# Reading a nanobody interface on a hydrogenase maturation protease

The surface in question is mostly greasy, with a few polar landmarks. The nanobody covers a loop of the target running from Gly8 to Leu11, a helix carrying Leu19, Glu20 and Arg26, strand residues Leu35 and Val37, and a second loop from Met123 to Leu127. The target is a bacterial hydrogenase maturation protease, an enzyme that trims the precursor of a hydrogenase's large subunit.

Every structure and every ranking here comes from a computer model; none has been checked in the laboratory. Residues are numbered sequentially along each chain, so nanobody numbers may differ from standard antibody schemes.

Target: MNVVIGIGHPLRGDDAAGLEAVAQVRSRLPRNVRLCVLSDPLHLPDCWEGAHLAIVCDAICSGAPPGTLHRFEAHSSPLPASMRASVSSHSIGLAEVIELARQLGRLPQRLIIYGIEGQHFDMGAPLSPAVAAALPQAAEAILKELGHA

Starting nanobody: QVQLQESGGGLVQAGGSLRLSCAASGRAFQITGEGWFRQAPGKEREFVAAIMPVLGITYDADSVKGRFAISRDNAKNTVYLQMNSLKPEDTAVYYCAAATTTGSGGGVTSHFYWGQGTQVTVSS

Co-folded model of the target and the binder:
């Protein structure tokens, strides 16, 4: 069983990027692939429980140009230190949840993280142009991962 | 262009209920998120509730959790805010908001639209 997970908030600027990317693939997902949407990474282990492959899409802020698409194989190594600061306003960040799940033996066999570099995260703002332009690339990348599974 | 039109505001006594509606219209858009914000006199506009139309997932501000419920009629492109157990501090202009995308492939653009607002006044 495979799962695609989007993280973010639909009305907080570039924090919608992960949600928008997974929304673009929703109608193109195989029937045996689950789609999960979260506002907070804390619940990620519940979303990927029992999955062989989990694909997570989230906005990140690592210093790269806005719209840059990052890919990480989090099942095999921790996320880079530059990603430890969460772009989410929630109490725990994506990298911290992943490492906790690793310590508890709760990671899926494959965990692929797609980070979309954001620029601004204000409530009531649209996606920045660079982030909006990157969404089709992120959507195609997600679908390619599912084809390899 | 997308237009958002709110309705359902008014004067209500504390403890009462109101239901706000917001109808979206326009050409060639996909709504990716919709919601409600409010602004009391002298305060900044603040988030109240949101919904993702495609997945039906809802988001609520802590100040209204358990009292307000957002919902959507996808066929009518209309979002609702059911407001129960109203308090004087809920007095504000309530704005409908929508995040949209247009285009496809490498040409996707994103926009954010606001309604004109509807006054909600809660008397003690």
């Amino acid at each position: 069983m495979n799962v695609v997970i989007g993280i973010g908030h639909p009305l907080r600027g570039d924090d919608a990027a992960g949600l928008e990317a997974v929304a673009q693939v929703r109608s193109r997902l195989p029937r045996n692939v689950r789609l999960c949407v979260l506002s907070d990474p804390l619940h990620l282990p519940d979303c990927w429980e029992g999955a062989h492959l989990a694909i997570v899409c989230d906005a990140i802020c690592s210093g790269a140009p806005p719209g840059t698409l990052h890919r990480f194989e989090a099942h095999s190594s921790p996320l880079p230190a530059s990603m430890r600061a969460s772009v989410s306003s929630h109490s725990i960040g994506l990298a911290e949840v992943i490492e906790l799940a690793r310590q508890l033996g709760r990671l899926p066999q494959r965990l692929i993280i797609y980070g979309i570099e954001g620029q601004h995260f204000d409530m009531g703002a649209p996606l920045s142009p660079a982030v909006a332009a990157a969404l089709p690339q992120a959507a195609e990348a997600i679908l390619k991962e599912l084809g390899h599974a | 262009q997308v237009q958002l039109q709110e309705s359902g505001g008014g004067l209500v006594q504390a403890g009462g209920s109101l239901r706000l509606s917001c109808a979206a219209s326009g050409r060639a858009f996909q709504i990716t998120g919709e919601g409600w914000f409010r602004q009391a006199p002298g305060k900044e506009r603040e988030f109240v509730a949101a919904i993702m139309p495609v997945l039906g997932i809802t988001y609520d501000a802590d100040s209204v959790k358990g009292r307000f419920a957002i919902s959507r009629d996808n066929a009518k492109n209309t979002v609702y805010l059911q407001m129960n157990s109203l308090k004087p501090e809920d007095t504000a202009v309530y704005y409908c908001a929508a995040a949209t995308t247009t285009g496809s492939g490498g040409g996707v653009t994103s926009h954010f639209y606001w309604g004109q607002g509807t006054q909600v006044t809660v008397s003690s």

In the starting model, the middle loop, CDR2, lies over the helix and strands, while the long CDR3 reaches the Met123–Leu127 loop. Each variant below is compared with the running best, which at first is this starting design.

## The 123–127 loop and the CDR3 residues facing it

What happens if CDR3 takes on both a large aromatic and a positive charge, through G105F + F112K? Gly105 only grazes the target's Pro136, but Phe112 rests against Leu11, Gly124, Ala125 and Pro126. The variant ranks far worse, and the running best stands. The model finds no trustworthy placement for it, so its new contacts can't be read. One likely factor is that lysine puts a charge where a greasy ring sat among mostly nonpolar neighbors.

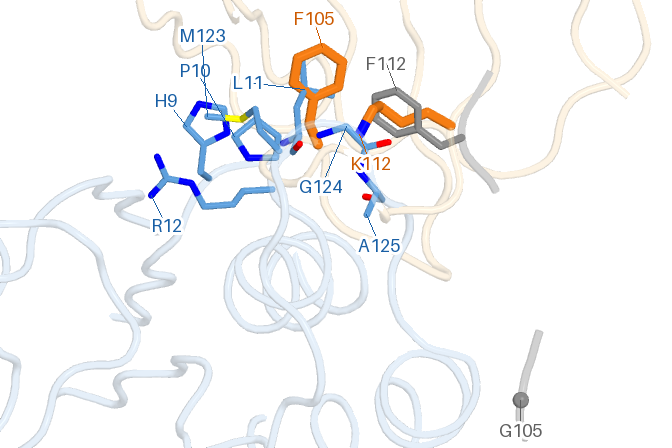
F112K and G105F, with the variant laid onto the earlier pose, near target residues His9, Pro10, Leu11, Arg12, Met123, Gly124 and Ala125; old side chains are gray, new ones orange and target residues blue. Dashes in these pictures mark polar contacts in a single prediction; the text goes by what most predictions agree on, which may be fewer bonds.

Could G33I + S110D add grease in CDR1 and a charge in CDR3? Gly33 lightly brushes Pro10 and Leu11, while the side chain of Ser110 hydrogen-bonds to the backbone of Leu127. Computed binding falls steeply, and the design is not carried forward. Again no reliable pose emerges. Isoleucine's bulk in a spot that held only glycine may be part of the problem, though the two mutations can't be separated.

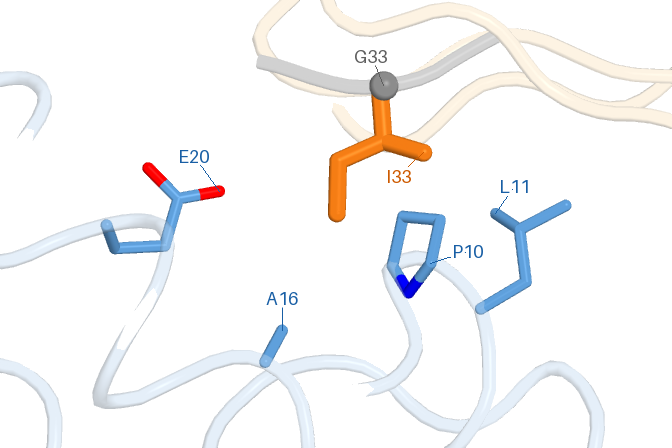
G33I beside target residues Pro10, Leu11, Ala16 and Glu20.

How does the surface respond to L55I + F112E? Leu55 sits in CDR2 against the target's Leu35 and Val37; Phe112 holds its place by the 123–127 loop. The modelled interaction gets much weaker, leaving the running best unchanged. Ile55 keeps Val37 but loses Leu35, and Glu112 loses Leu11 while still touching Gly124, Ala125 and Pro126. A charged group is probably a poor exchange for an aromatic ring here.

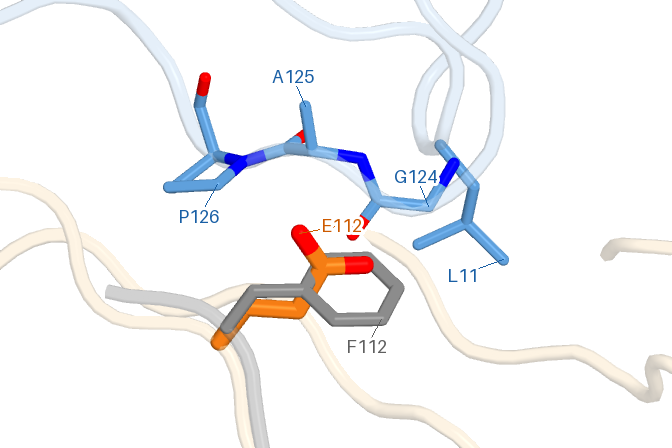
F112E beside target residues Leu11, Gly124, Ala125 and Pro126.

What about smaller, uncharged polar residues, as in V54S + F112T? Val54 leans on Arg26, and Phe112 has the contacts already described. This variant ranks better and becomes the new running best. Thr112 gives up the ring's packing, but its side chain hydrogen-bonds to the backbone of Gly124. Ser54 bonds to Arg26 through its own backbone. Thr32's hydrogen bond to Glu20 disappears, so the gain is not uniform. A compact polar group appears to suit the exposed backbone near Gly124, although the credit may belong to either mutation.

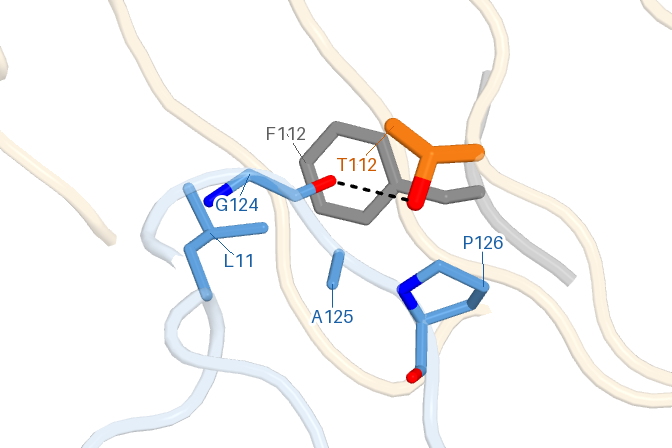
F112T beside target residues Leu11, Gly124, Ala125 and Pro126.

## CDR1 and the CDR2 strand

Can four positions change at once, in T32I + G35A + S54Q + Y59L? Thr32 touches Glu20, Gly35 just reaches Leu11, and Ser54 has its backbone bond to Arg26. Tyr59 bonds through its side chain to the backbone of Gly8 and lies against His9, Pro10 and Ser39. The variant drops far down the ranking and is set aside. No dependable pose remains. Leucine can't make tyrosine's hydrogen bond, which may contribute, but the four changes can't be untangled.

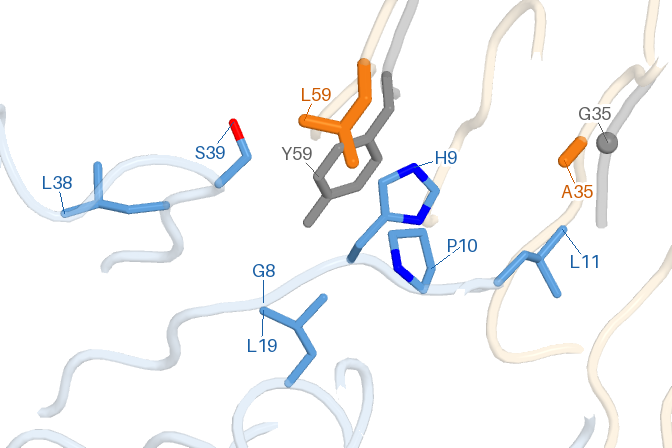
Y59L and G35A beside target residues Gly8, His9, Pro10, Leu11, Leu19, Leu38 and Ser39.

Would a ring serve at position 57, in G33A + I57F? Gly33 makes only slight contact with Pro10 and Leu11; Ile57 rests on Val37. Computed binding goes up, and this design is now the running best. Phe57 spreads over Pro10, Leu19, Val37 and Leu38, while Ala33 touches little more than glycine did. Thr32 regains its hydrogen bond to Glu20, but Tyr59 loses its bond to Gly8. The larger aromatic surface is the likelier source of the gain, though neither mutation is tested alone.

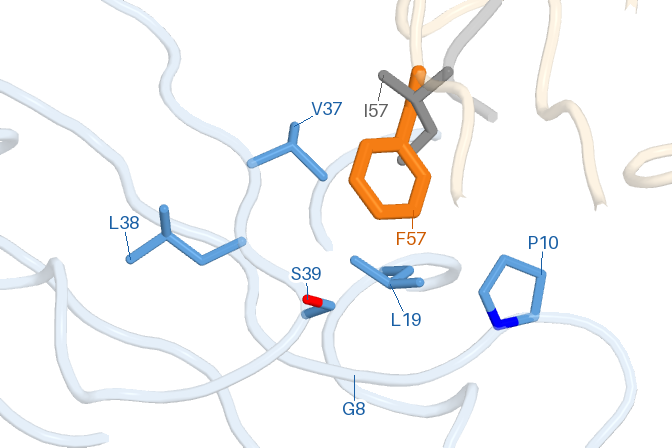
I57F beside target residues Gly8, Pro10, Leu19, Val37, Leu38 and Ser39.

Is there room for more polarity, with G35D + F57Y + Y59H + S110N? Gly35 sits at the edge of Leu11, Phe57 covers its new greasy patch, Tyr59 rests on His9 and Ser39, and Ser110 still holds Leu127. The modelled interaction weakens drastically, so the previous design is kept. The model offers no confident arrangement. Asp35 would bring a charge close to Leu11, a plausible cost, but any of the four could be responsible.

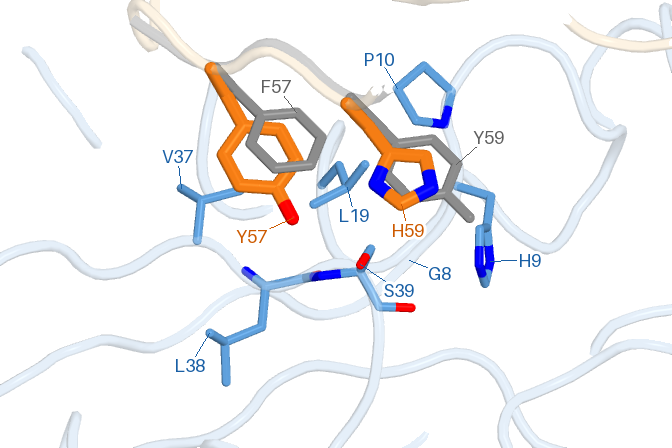
F57Y and Y59H, with the variant laid onto the earlier pose, near target residues Gly8, His9, Pro10, Leu19, Val37, Leu38 and Ser39.

What do longer side chains do in G35M + A50K? Gly35 is close to Leu11, and Ala50 lies against Pro10. The result ranks far worse and goes no further. With no settled pose, the contacts are unknown. Both replacements are much bulkier than the residues they displace, and crowding is a reasonable suspicion.

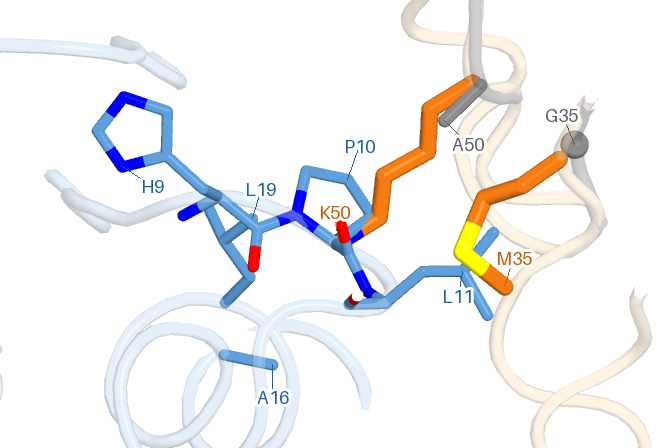
A50K and G35M, with the variant laid onto the earlier pose, near target residues His9, Pro10, Leu11, Ala16 and Leu19.

## The greasy CDR2 patch and its CDR3 neighbors

Does a flexible side chain do the work of a ring in F57M + A99D? Phe57 covers Pro10, Leu19, Val37 and Leu38; Ala99, in CDR3, scarcely meets Leu11. The variant ranks worse, and the running best holds. Met57 keeps only Val37, while Asp99 now rests on Leu11. Thr112 also trades its Gly124 hydrogen bond for contact with Pro126. The lost coverage at position 57 fits the decline, but Asp99 may share the blame.

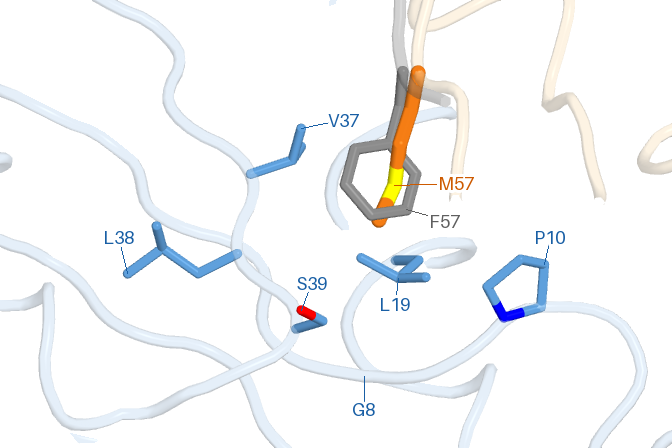
F57M beside target residues Gly8, Pro10, Leu19, Val37, Leu38 and Ser39.

How much does Leu55 matter, judging by L55S + G105K? In the running best, Leu55 nestles against Leu19, Val22, Ala23 and Val37, while Gly105 skims Ala133 and Pro136. Computed binding plunges, and the variant is dropped. Ser55 reaches only Arg26, partly through a backbone hydrogen bond, and Lys105 finds no steady partner. Phe57 also loses Pro10 and Leu19. A small polar residue probably can't replace leucine's greasy surface.

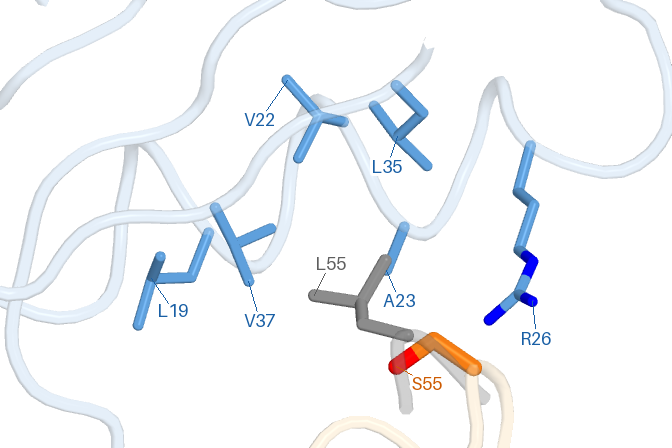
L55S beside target residues Leu19, Val22, Ala23, Arg26, Leu35 and Val37.

What if the center of the interface gains size, through A50Q + A99V? Ala50 touches Pro10, and Ala99 is just within reach of Leu11. The variant ranks far worse; the running best remains. Yet Gln50 still meets Pro10 and adds Leu11, and Val99 makes only glancing contacts. Small losses by Phe37 and Val108 elsewhere don't account for so large a drop, so the contacts leave this result unexplained.

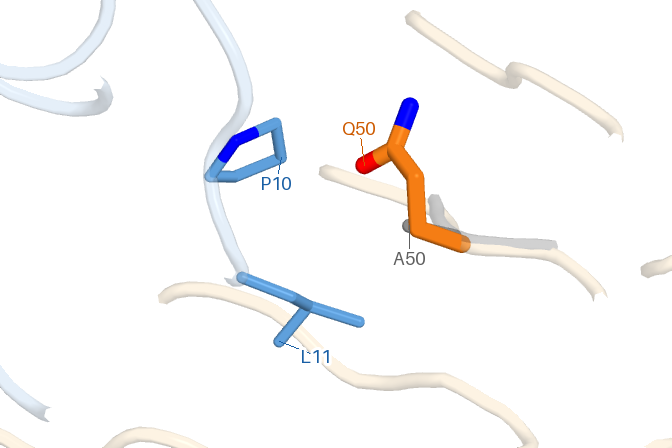
A50Q beside target residues Pro10 and Leu11.

Can the patch take a ring at position 55, in T32I + L55F? Thr32 hydrogen-bonds to Glu20, and Leu55 sits in its greasy pocket. The modelled interaction becomes far weaker, and nothing is carried forward. Phe55 touches Val22, Ala23, Arg26, Leu35 and Val37, but Phe57 loses Pro10 and Leu19. Ile32 still touches Glu20 without the hydrogen bond, a loss that plausibly hurts beside an acidic residue.

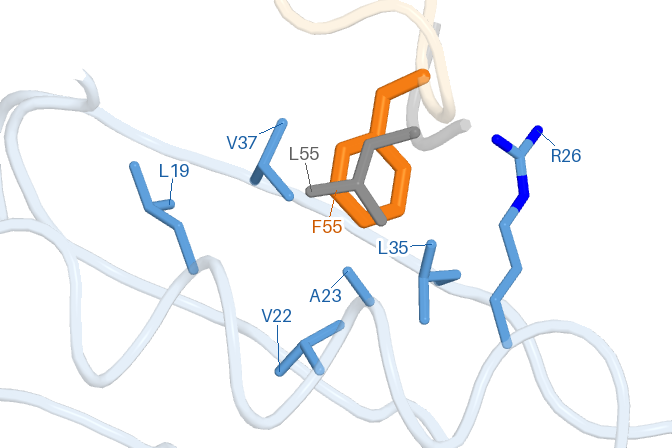
L55F beside target residues Leu19, Val22, Ala23, Arg26, Leu35 and Val37.

Does methionine help CDR3, in G106M + S110M? Gly106 skirts Ala133; Ser110 hydrogen-bonds to the backbone of Leu127 and rests on that residue. This one ranks worse, and the running best is unchanged. Met110 touches Leu127 and Ala132 but can't make serine's hydrogen bond, while Val108 loses Ala132 and Pro136. The missing bond is a likely part of the cost.

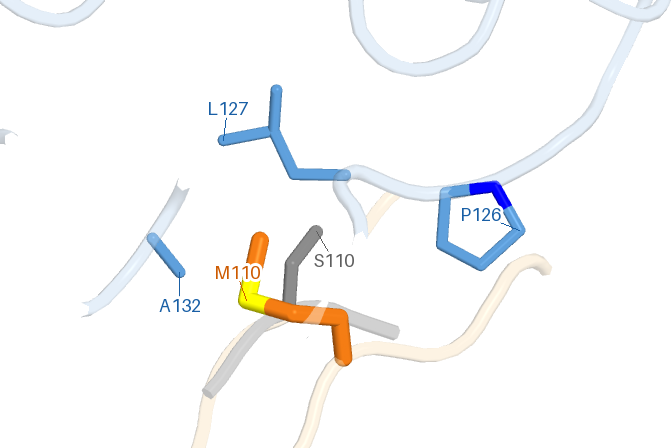
S110M beside target residues Pro126, Leu127 and Ala132.

## The CDR3 stretch near Glu20, and Met52

What do a positive charge and a leucine bring, in E34T + A99R + T101L + T109V? None of the four original residues does much: Glu34 and Ala99 lie near Leu11, Thr101 near Glu20 and Leu135, and Thr109 near Ala132. The variant ranks better and becomes the running best. Arg99 forms a salt bridge with Glu20, hydrogen-bonds to the backbone of Pro10 and touches Pro126. Leu101 rests on Glu20, Leu127 and Leu135. Opposite charges offer a natural explanation, but Leu101 may contribute too.

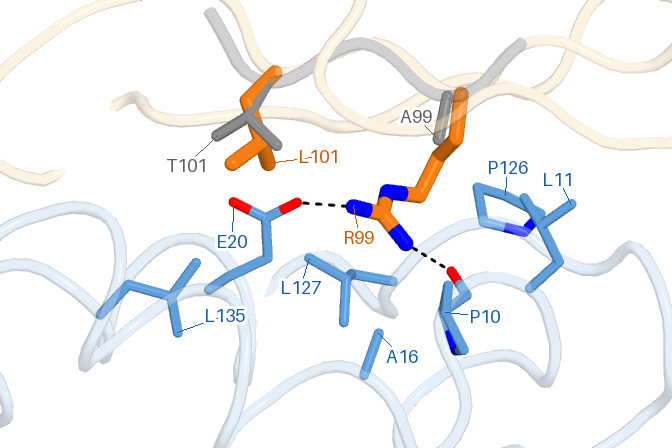
A99R and T101L beside target residues Pro10, Leu11, Ala16, Glu20, Pro126, Leu127 and Leu135.

Could aromatics take over in G35M + R99Y + V108Y + T112N? Gly35 remains near Leu11, Arg99 pairs with Glu20, Val108 rests on Ala132, and Thr112 bonds to the backbone of Gly124. Computed binding collapses, and the previous design stays in place. No believable pose survives. Tyrosine lacks arginine's positive charge, so the salt bridge can't form, but three other changes arrive with it.

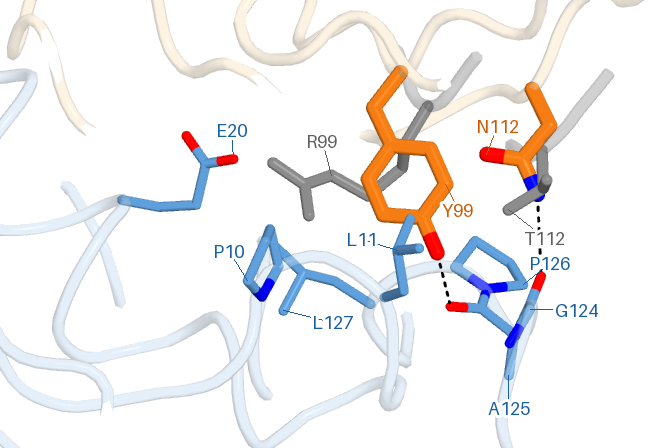
R99Y and T112N beside target residues Pro10, Leu11, Glu20, Gly124, Ala125, Pro126 and Leu127.

Finally, can M52F + T112V trade flexibility and polarity for greasy surface? Met52 sits on Pro10, Leu19 and Glu20, and Thr112 keeps its bond to Gly124. The variant ranks about level with the running best, which is retained. Phe52 loses Pro10 but gains Ala23; Val112 swaps the hydrogen bond for contact with Pro126. These gains and losses may roughly cancel.

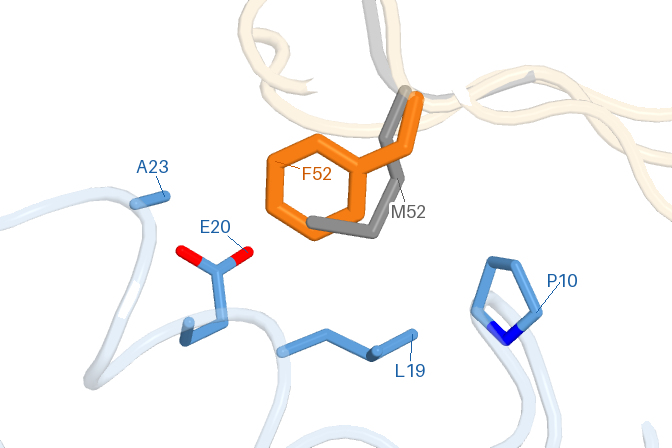
M52F beside target residues Pro10, Leu19, Glu20 and Ala23.

The best design overall is therefore the one carrying E34T + A99R + T101L + T109V on top of the earlier V54S + F112T and G33A + I57F. It ranks far better than the starting nanobody, with a confident predicted interface.

Final nanobody: QVQLQESGGGLVQAGGSLRLSCAASGRAFQITATGWFRQAPGKEREFVAAIMPSLGFTYDADSVKGRFAISRDNAKNTVYLQMNSLKPEDTAVYYCAARTLTGSGGGVVSHTYWGQGTQVTVSS

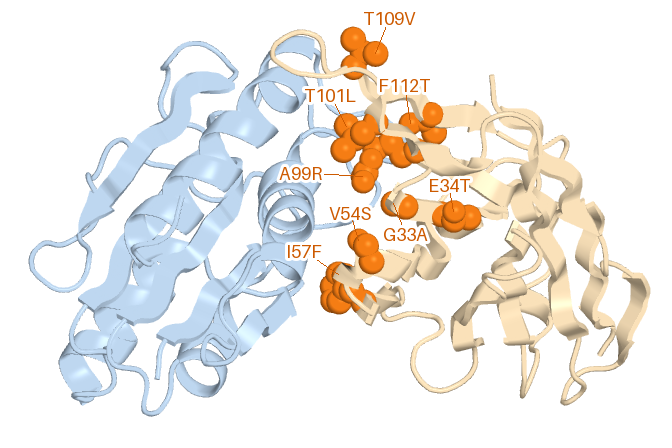
The whole final complex, with the target in pale blue, the binder in pale orange and the side chains that differ from the start as orange spheres.

## What this target wants from a binder

The predictions favor a greasy CDR2 framed by a few well-placed polar contacts. At position 57, phenylalanine covers Pro10, Leu19, Val37 and Leu38; isoleucine and methionine cover less, and tyrosine appears only in a failed group of four. Leucine is the best choice seen at 55, where isoleucine, serine and phenylalanine all sit in variants that fall far behind. Position 52 seems more forgiving, accepting methionine or perhaps phenylalanine.

Around Glu20, the model favors arginine at 99, where aspartate, valine and tyrosine all appear in weaker variants, and threonine at 32, where isoleucine twice accompanies a steep loss. Along the 123–127 loop, serine at 110 keeps its bond to Leu127. Position 112 seems to suit compact threonine, with valine a possible alternative; lysine and glutamate there coincide with large losses.

Tyr59 is worth keeping against His9 and Ser39, since neither leucine nor histidine appears in a successful variant. Bulk or charge is best avoided at Gly35 and Ala50, near Pro10 and Leu11. Because every variant changes at least two residues, these are leanings rather than rules, and single mutations would be the clearest way to test them.